The binder covered a surface of the bacterial toxin higB-1 formed mainly by helices and loops, where nonpolar patches lay among charged side chains, many of them arginines.

Target sequence: MIQSFADKDSRAFFEGKRVRRLERVAGPLVRKLTQLDEADELRDLASVPGNRLERLHTGEYSIRVNQQMRIVFRWTDEGPSHVKVEDYH

Starting 93-residue minibinder: QKLKFGLLTFDDGKPKLHLLEIDEVAKFKKKEAKGASFILLVIAPDGKLYFLPDDAKPDELQEDMEEIDADAAVALVRNSARAWARYLARRAQ

The predicted pose of the binder on its target:
């Protein structure tokens, strides 16, 4: 279960609110945030086609949304935390 | 060999696979942001299925495309439909 979000846009979107910058990726984003919320361990995410789970050199993890956007999060014993949807750049 | 494409949908509790021409794939990619309960697949000449990432070009198998078996593909569609239904319920409040 997602423990926390790193920004208000990601939290608002997950709670069902309209977020303008995320509207164009709403379909895949709903799917991937739900996968993240339901994951019990990292391999649950790694086994899903298209996630391309990566460990970043910051120690955070990422799963792909599309060419331009990813979900970055910390993995804790309680689940994913500090979840944010961001551009790659 | 020419790649084929599949649209896997989840309608009334049942998955259905629809074969697509390459020019139809772009149409369905546009619909994905509207919460359509479907998954796009690549069907290789040998009959193996691959997940078609949301933004991949559909002209050749790519090194990082992931093979998916039929049960996993059905589960992915069901889970996507459920996730979207729950999202829409939250959004309506």
């Amino acid at each position: 279960m997602i423990q926390s979000f790193a920004d208000k846009d990601s939290r608002a979107f997950f709670e069902g609110k309209r977020v303008r910058r995320l509207e164009r990726v709403a379909g895949p984003l709903v799917r991937k945030l739900t996968q993240l919320d339901e994951a019990d361990e990292l391999r649950d995410l790694a086994s899903v086609p298209g996630n391309r789970l990566e460990r970043l050199h910051t120690g955070e993890y990422s799963i792909r949304v599309n060419q331009q956007m990813r979900i970055v999060f910390r993995w804790t014993d309680e689940g994913p935390s500090h979840v944010k949807v961001e551009d790659y750049h | 060999q020419k790649l084929k494409f599949g649209l896997l949908t989840f309608d009334d509790g049942k998955p259905k696979l629809h074969l697509l021409e390459i020019d139809e794939v772009a149409k369905f990619k546009k619909k994905e942001a509207k919460g359509a309960s479907f998954i796009l697949l690549v069907i290789a000449p040998d009959g193996k299925l691959y997940f078609l990432p949301d933004d991949a070009k559909p002209d050749e198998l790519q090194e990082d495309m992931e093979e998916i078996d039929a049960d996993a593909a059905v589960a992915l569609v069901r889970n996507s439909a459920r996730a979207w239904a729950r999202y829409l319920a939250r959004r309506a409040q």

In the starting design, Trp84 and Tyr87 of the binder's second helix rested against target Val30, while binder Arg82 and Arg86 paired with target Glu38. From the binder's loops, Glu32, Asp55 and Asp64 formed salt bridges with target Arg31, Arg64 and Arg52, respectively. All structures and binding effects described here were computed, not measured. Each round modified the best design so far, termed the template.

## Round 1

D64E/E66K was predicted to impair binding. Binder Asp64 had paired with target Arg52, and Glu66 had contacted target Pro49 and Gly50. No reliable pose emerged, but a lysine near Arg52 may have been repelled.

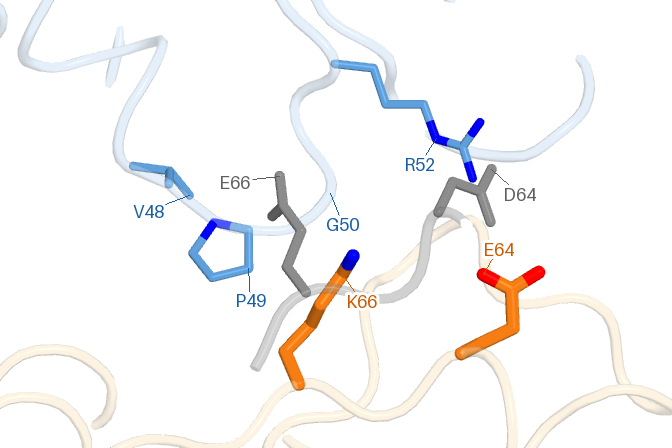
D64E/E66K near target Pro49, Gly50 and Arg52, with old side chains gray, new ones orange and target residues blue. Dashes in these pictures mark polar contacts in a single prediction; the description keeps to bonds found in a majority of the models.

## Round 2

Computed binding went down sharply with D54L/E66H/S80W. Binder Asp54 had grazed target Pro28, and Ser80 had rested on target Arg31. The variant could not be placed with confidence, leaving lost negative charge and tryptophan's bulk as possible causes.

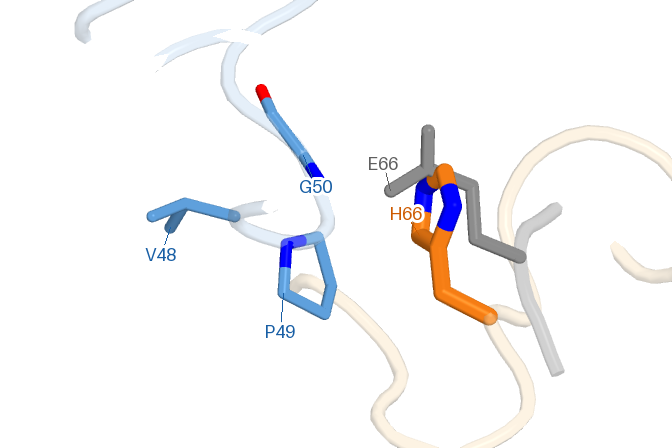
E66H beside target Val48, Pro49 and Gly50.

## Round 3

G35V/E66D far outperformed the starting design in silico and became the template. The shorter Asp66 kept the contacts with target Pro49 and Gly50 and added a salt bridge to Arg52. Binder Val35 only brushed target Gly27, but nearby Ala33 gained backbone hydrogen bonds to target Ala26 and Gly27. Either a better-placed carboxylate or a stiffer loop could have been responsible.

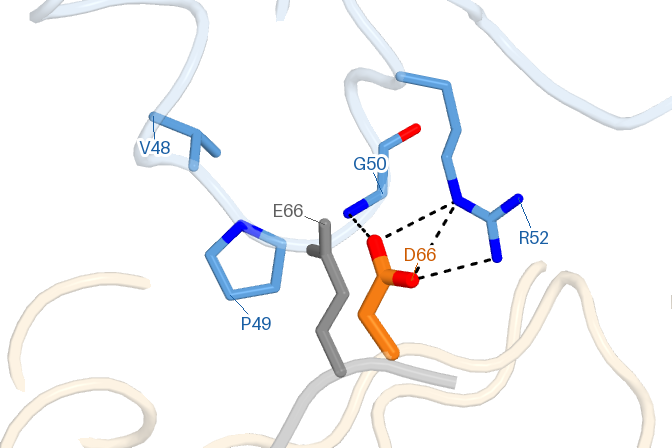
E66D with target Pro49, Gly50 and Arg52.

## Round 4

D66P/A83L was expected to hurt binding severely, and gave no dependable pose. Proline lacks the charge that had paired binder Asp66 with target Arg52, while leucine may have crowded target Thr34, against which the small helical Ala83 had fitted.

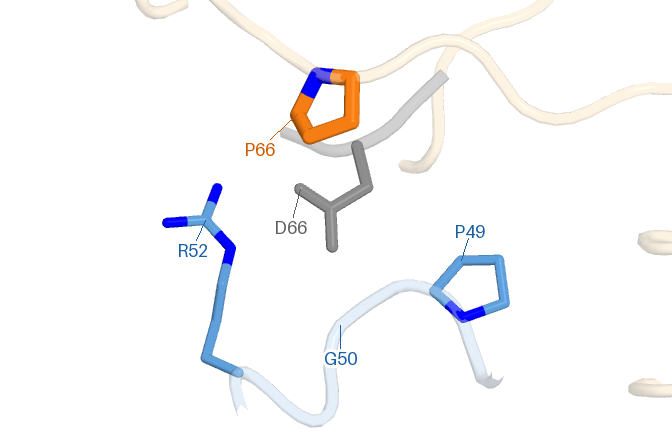
D66P superimposed on the template's pose, near target Pro49, Gly50 and Arg52.

## Round 5

The loop substitutions P53E/A56S were predicted to diminish binding greatly. Unlike the proline, Glu53 engaged target Arg64 in a salt bridge, whereas Ser56 lost alanine's light touch on target Gln67. The binder shifted, breaking its Glu32 salt bridge and Ala33 backbone bonds, which probably outweighed the gain.

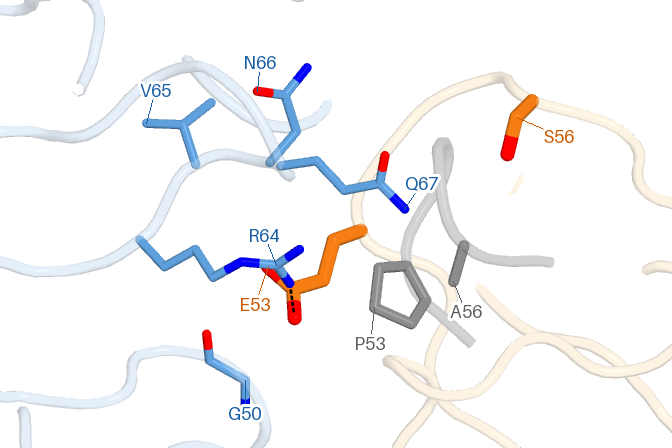
P53E/A56S near target Gly50, Arg64 and Gln67.

## Round 6

With D54P/M65E, computed binding fell steeply. Both original loop residues had been peripheral, Asp54 skimming target Pro28 and Asn66, and Met65 skimming target Arg52. No convincing pose resulted, and these faint contacts did not explain the loss.

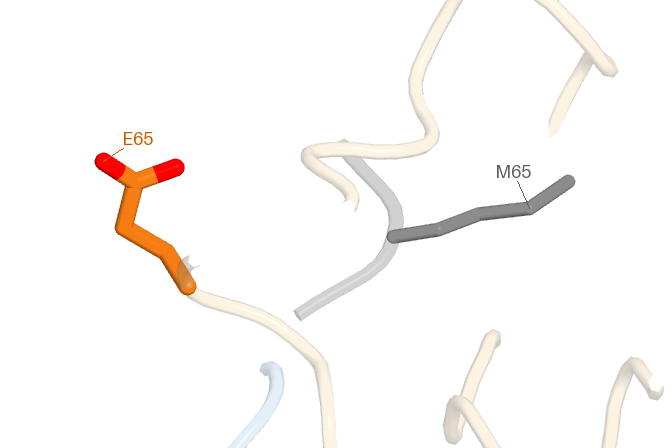
M65E overlaid on the template's pose, with no target residue close enough to draw.

## Round 7

A33L/K34L/N79D underperformed the template in silico. Binder Leu33 merely grazed target Arg24 and Ala26, without alanine's backbone hydrogen bonds, and neither Leu34 nor helical Asp79 made steady contact. The salt bridge to target Arg31 also disappeared, suggesting that the loop had been unsettled.

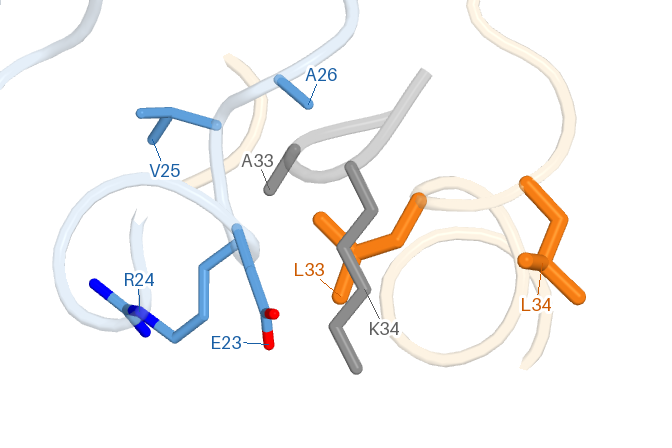
A33L/K34L near target Glu23, Arg24 and Ala26, with the old binder overlaid on the new pose.

## Round 8

F51V/D54F/D55Q was predicted to impair binding severely, leaving no trustworthy pose. Binder Asp55 had lain against target Asn66 and Gln67, hydrogen bonding to the latter's backbone, and the longer, neutral glutamine may have fitted poorly. Phe51, on the binder's fourth strand, had lacked steady target contact but might have supported the fold.

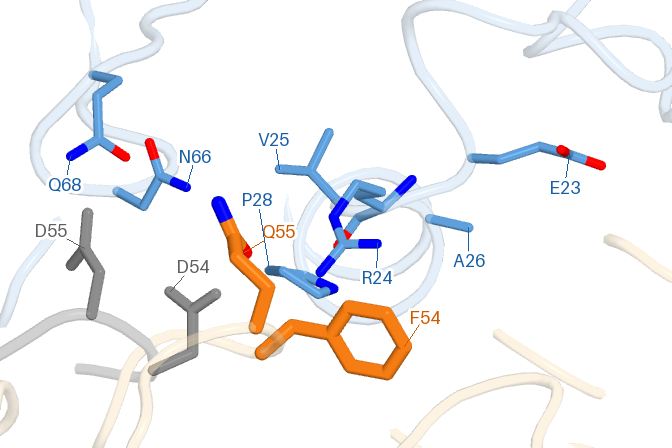
D54F/D55Q near target Pro28, Asn66 and Gln68.

## Round 9

Combining P53E/M65E sent computed binding far down. Where the template had made little contact, Glu53 formed salt bridges with target Arg31 and Lys32, and Glu65 with target Arg52. As in round 5, however, the binder moved and lost its Glu32 and Ala33 interactions, so the added charges seemed to favor a poorer arrangement.

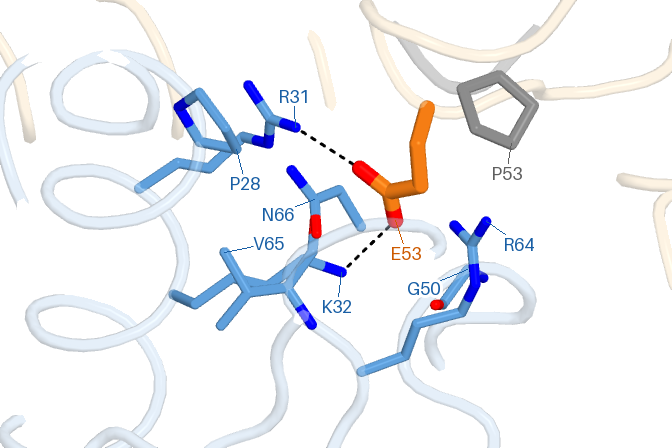
P53E among target Arg31, Lys32, Arg64 and Asn66.

## Round 10

D55N/D66E/I68E underperformed by a wide margin in silico, and its pose was uncertain. It neutralized binder Asp55, lengthened the acid paired with target Arg52, and introduced charge where Ile68 had covered target Pro49, whose nonpolar ring presumably suited isoleucine better.

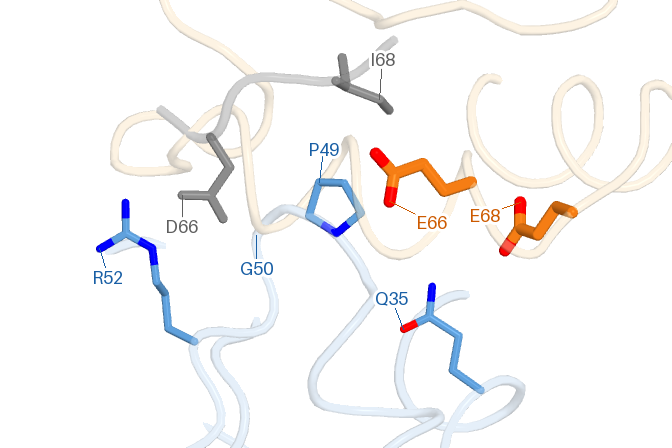
D66E/I68E placed on the template's pose, near target Pro49, Gly50 and Arg52.

## Round 11

D66V/L76D/R90H was expected to hurt binding greatly. No pose was reliable, but valine could not have kept the salt bridge to target Arg52. In the binder's helix, Leu76 had brushed target Arg31 and Gln35, and Arg90 had hydrogen bonded to the backbone of target Phe14, perhaps beyond histidine's reach.

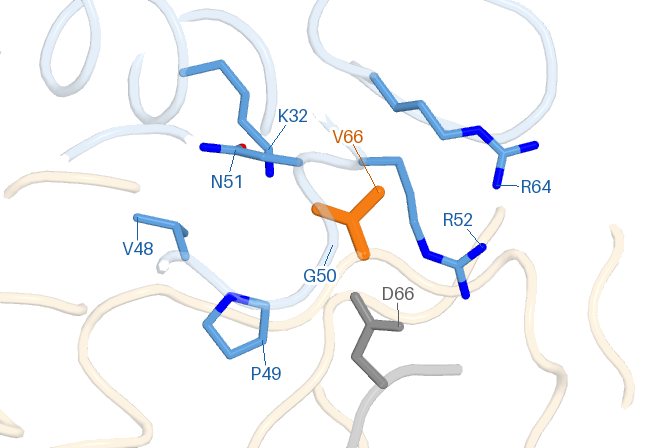
D66V superimposed on the template's pose, beside target Pro49, Gly50 and Arg52.

## Round 12

D55Y/I68V was predicted to diminish binding. Binder Val68 still met target Pro49, while Tyr55 leaned on target Gln67 without aspartate's backbone hydrogen bond. Binder Glu32, Glu63 and Asp64 also lost polar interactions, possibly as the loops adjusted to the larger ring.

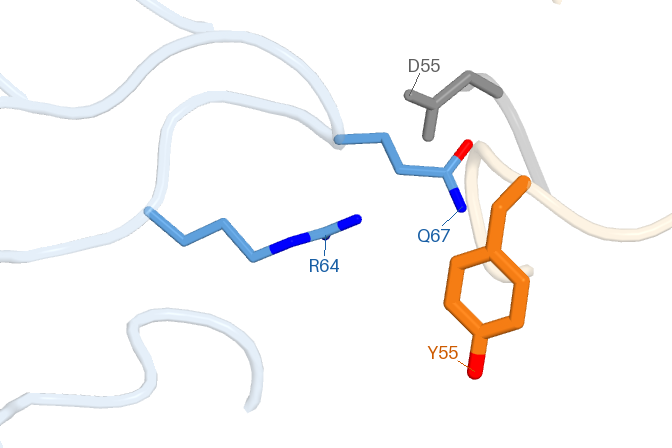
D55Y near target Arg64 and Gln67, with the old binder overlaid on the new pose.

## Round 13

Computed binding went down with V35T/A56V. Binder Thr35 grazed target Gly27 as valine had, and Val56 made no lasting contact. Binder Asp54 took over the bond to target Gln67's backbone from Asp55, and the Glu32 salt bridge was lost, suggesting an indirect effect through loop shape.

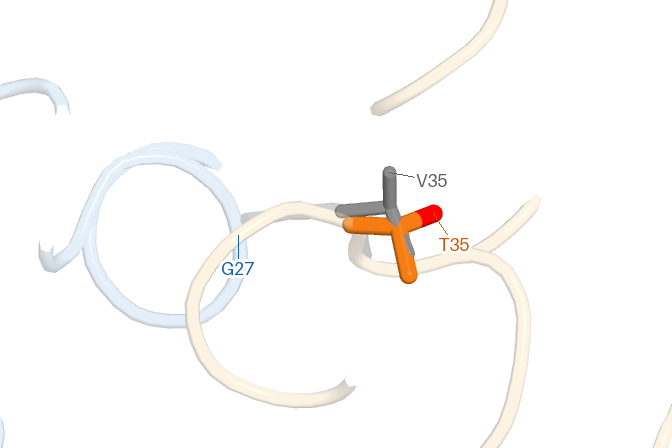
V35T beside target Gly27.

## Round 14

D64W/Y87H markedly underperformed in silico and could not be reliably positioned. Binder Asp64 had hydrogen bonded to target Gln67, a role ill suited to bulky tryptophan. Binder Tyr87 had covered target Phe13, Gly16 and Val30, a largely nonpolar patch that the smaller, more polar histidine probably matched less well.

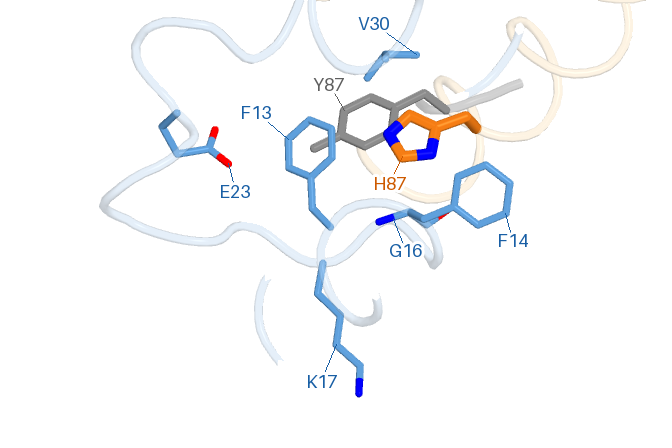
Y87H facing target Phe13, Gly16 and Val30.

## Round 15

V35Q/F38E was predicted to boost binding strongly and was carried forward. Both loop positions touched the target only lightly before and after, with Gln35 and Glu38 of the binder now skirting target Arg31. Between them, binder Ala36 gained contact with target Val30 and a backbone hydrogen bond to Arg31, while the binder's Glu32 and Ala33 interactions vanished. The polar side chains may have helped the loop resettle around the arginine.

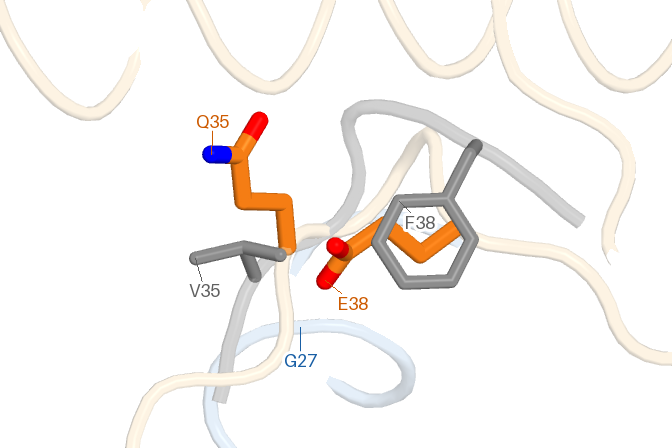
V35Q/F38E with target Gly27.

## Round 16

A33L/D54P drove computed binding far below that of the new template. Binder Leu33 gained only glancing contacts, while Pro54 exchanged aspartate's hydrogen bond to target Asn66 for contact with Pro28. Binder Asp55 also lost its bond to the backbone of target Gln68, consistent with proline distorting this loop.

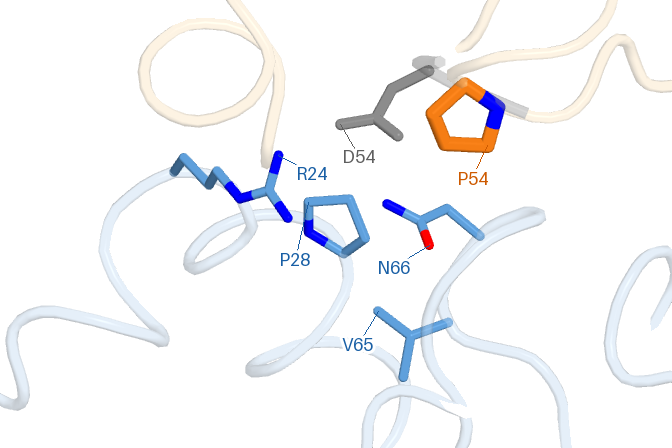
D54P near target Pro28 and Asn66.

## Round 17

D64E/W84Y was predicted to impair binding heavily, and no credible pose was found. Binder Asp64 had by now engaged target Arg64 and Gln67, and Trp84 had spanned target Ala26, Gly27 and Val30. Glutamate may have been too long, or tyrosine too small, to preserve these fits.

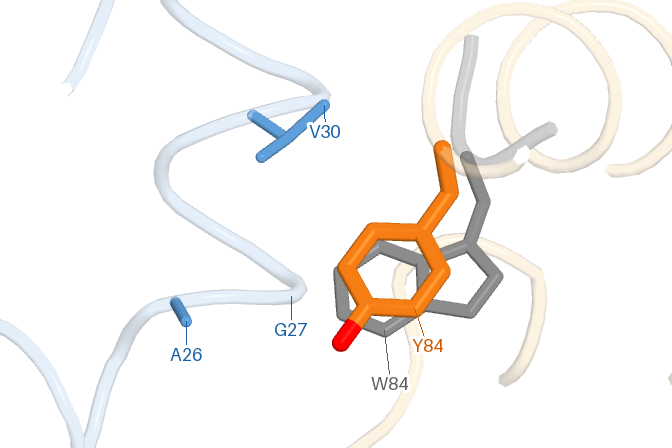
W84Y with target Ala26, Gly27 and Val30.

## Round 18

E63D/R86Q/Y87F was predicted to improve binding and was retained. Binder Phe87 kept tyrosine's contacts with target Phe13 and Val30, suggesting that the hydroxyl was dispensable. Asp63 lost a backbone hydrogen bond to target Arg52, and Gln86 lost the salt bridge to target Glu38. Possibly in compensation, binder Arg91 gained hydrogen bonds to the backbone of target Gly16 and Lys17, and binder Ala36 settled against target Arg31. No single substitution could be credited.

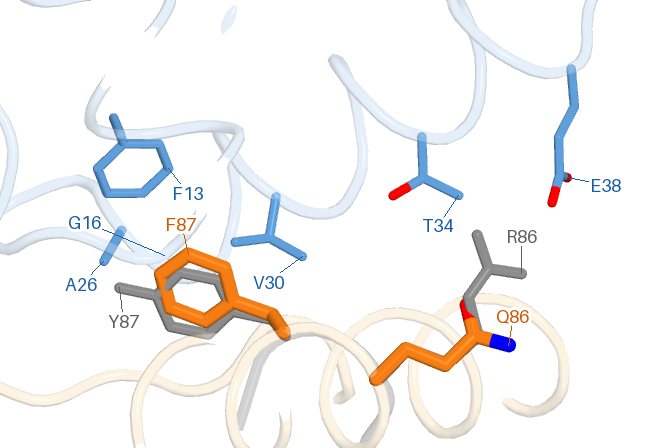
R86Q/Y87F near target Phe13, Val30 and Glu38.

## The resulting design

The best design combined E66D, glutamine at position 35, F38E and E63D/R86Q/Y87F. It far outperformed the start in silico, with a confidently predicted interface.

Final sequence: QKLKFGLLTFDDGKPKLHLLEIDEVAKFKKKEAKQASEILLVIAPDGKLYFLPDDAKPDELQDDMDEIDADAAVALVRNSARAWAQFLARRAQ

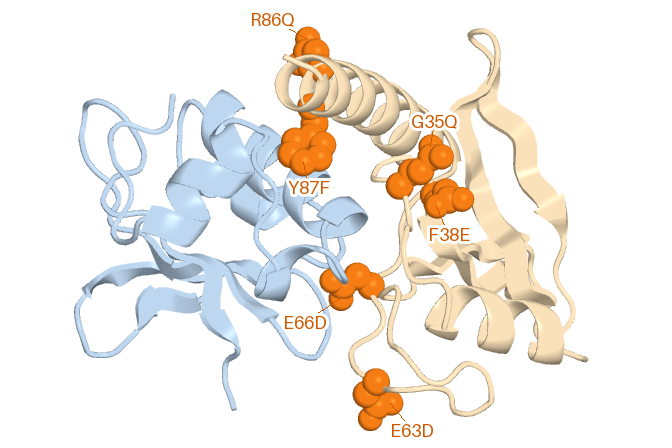
The final complex, with the target pale blue, the binder pale orange and side chains that differ from the start as orange spheres.

Because substitutions always came in groups, individual preferences remained inferences. On the binder's helix, the predictions favored large aromatics at positions 84 and 87 over the patch around target Val30, a small residue at 83, and arginines at 82, 90 and 91 reaching target acids or backbone. In the binder's loops, they favored short aspartates: Asp66 toward target Arg52, Asp64 toward target Arg64, and Asp54 and Asp55 along target Asn66 to Gln68. Binder Phe51 and Ile68 gave target Pro49 nonpolar cover, while polar residues at binder positions 35 and 38 flanked Ala36 against target Arg31.

The predictions disfavored variants that replaced these aspartates, even with glutamate, put proline at binder positions 54 or 66, placed leucine at 33, or gained salt bridges through Glu53 at the cost of shifting the pose.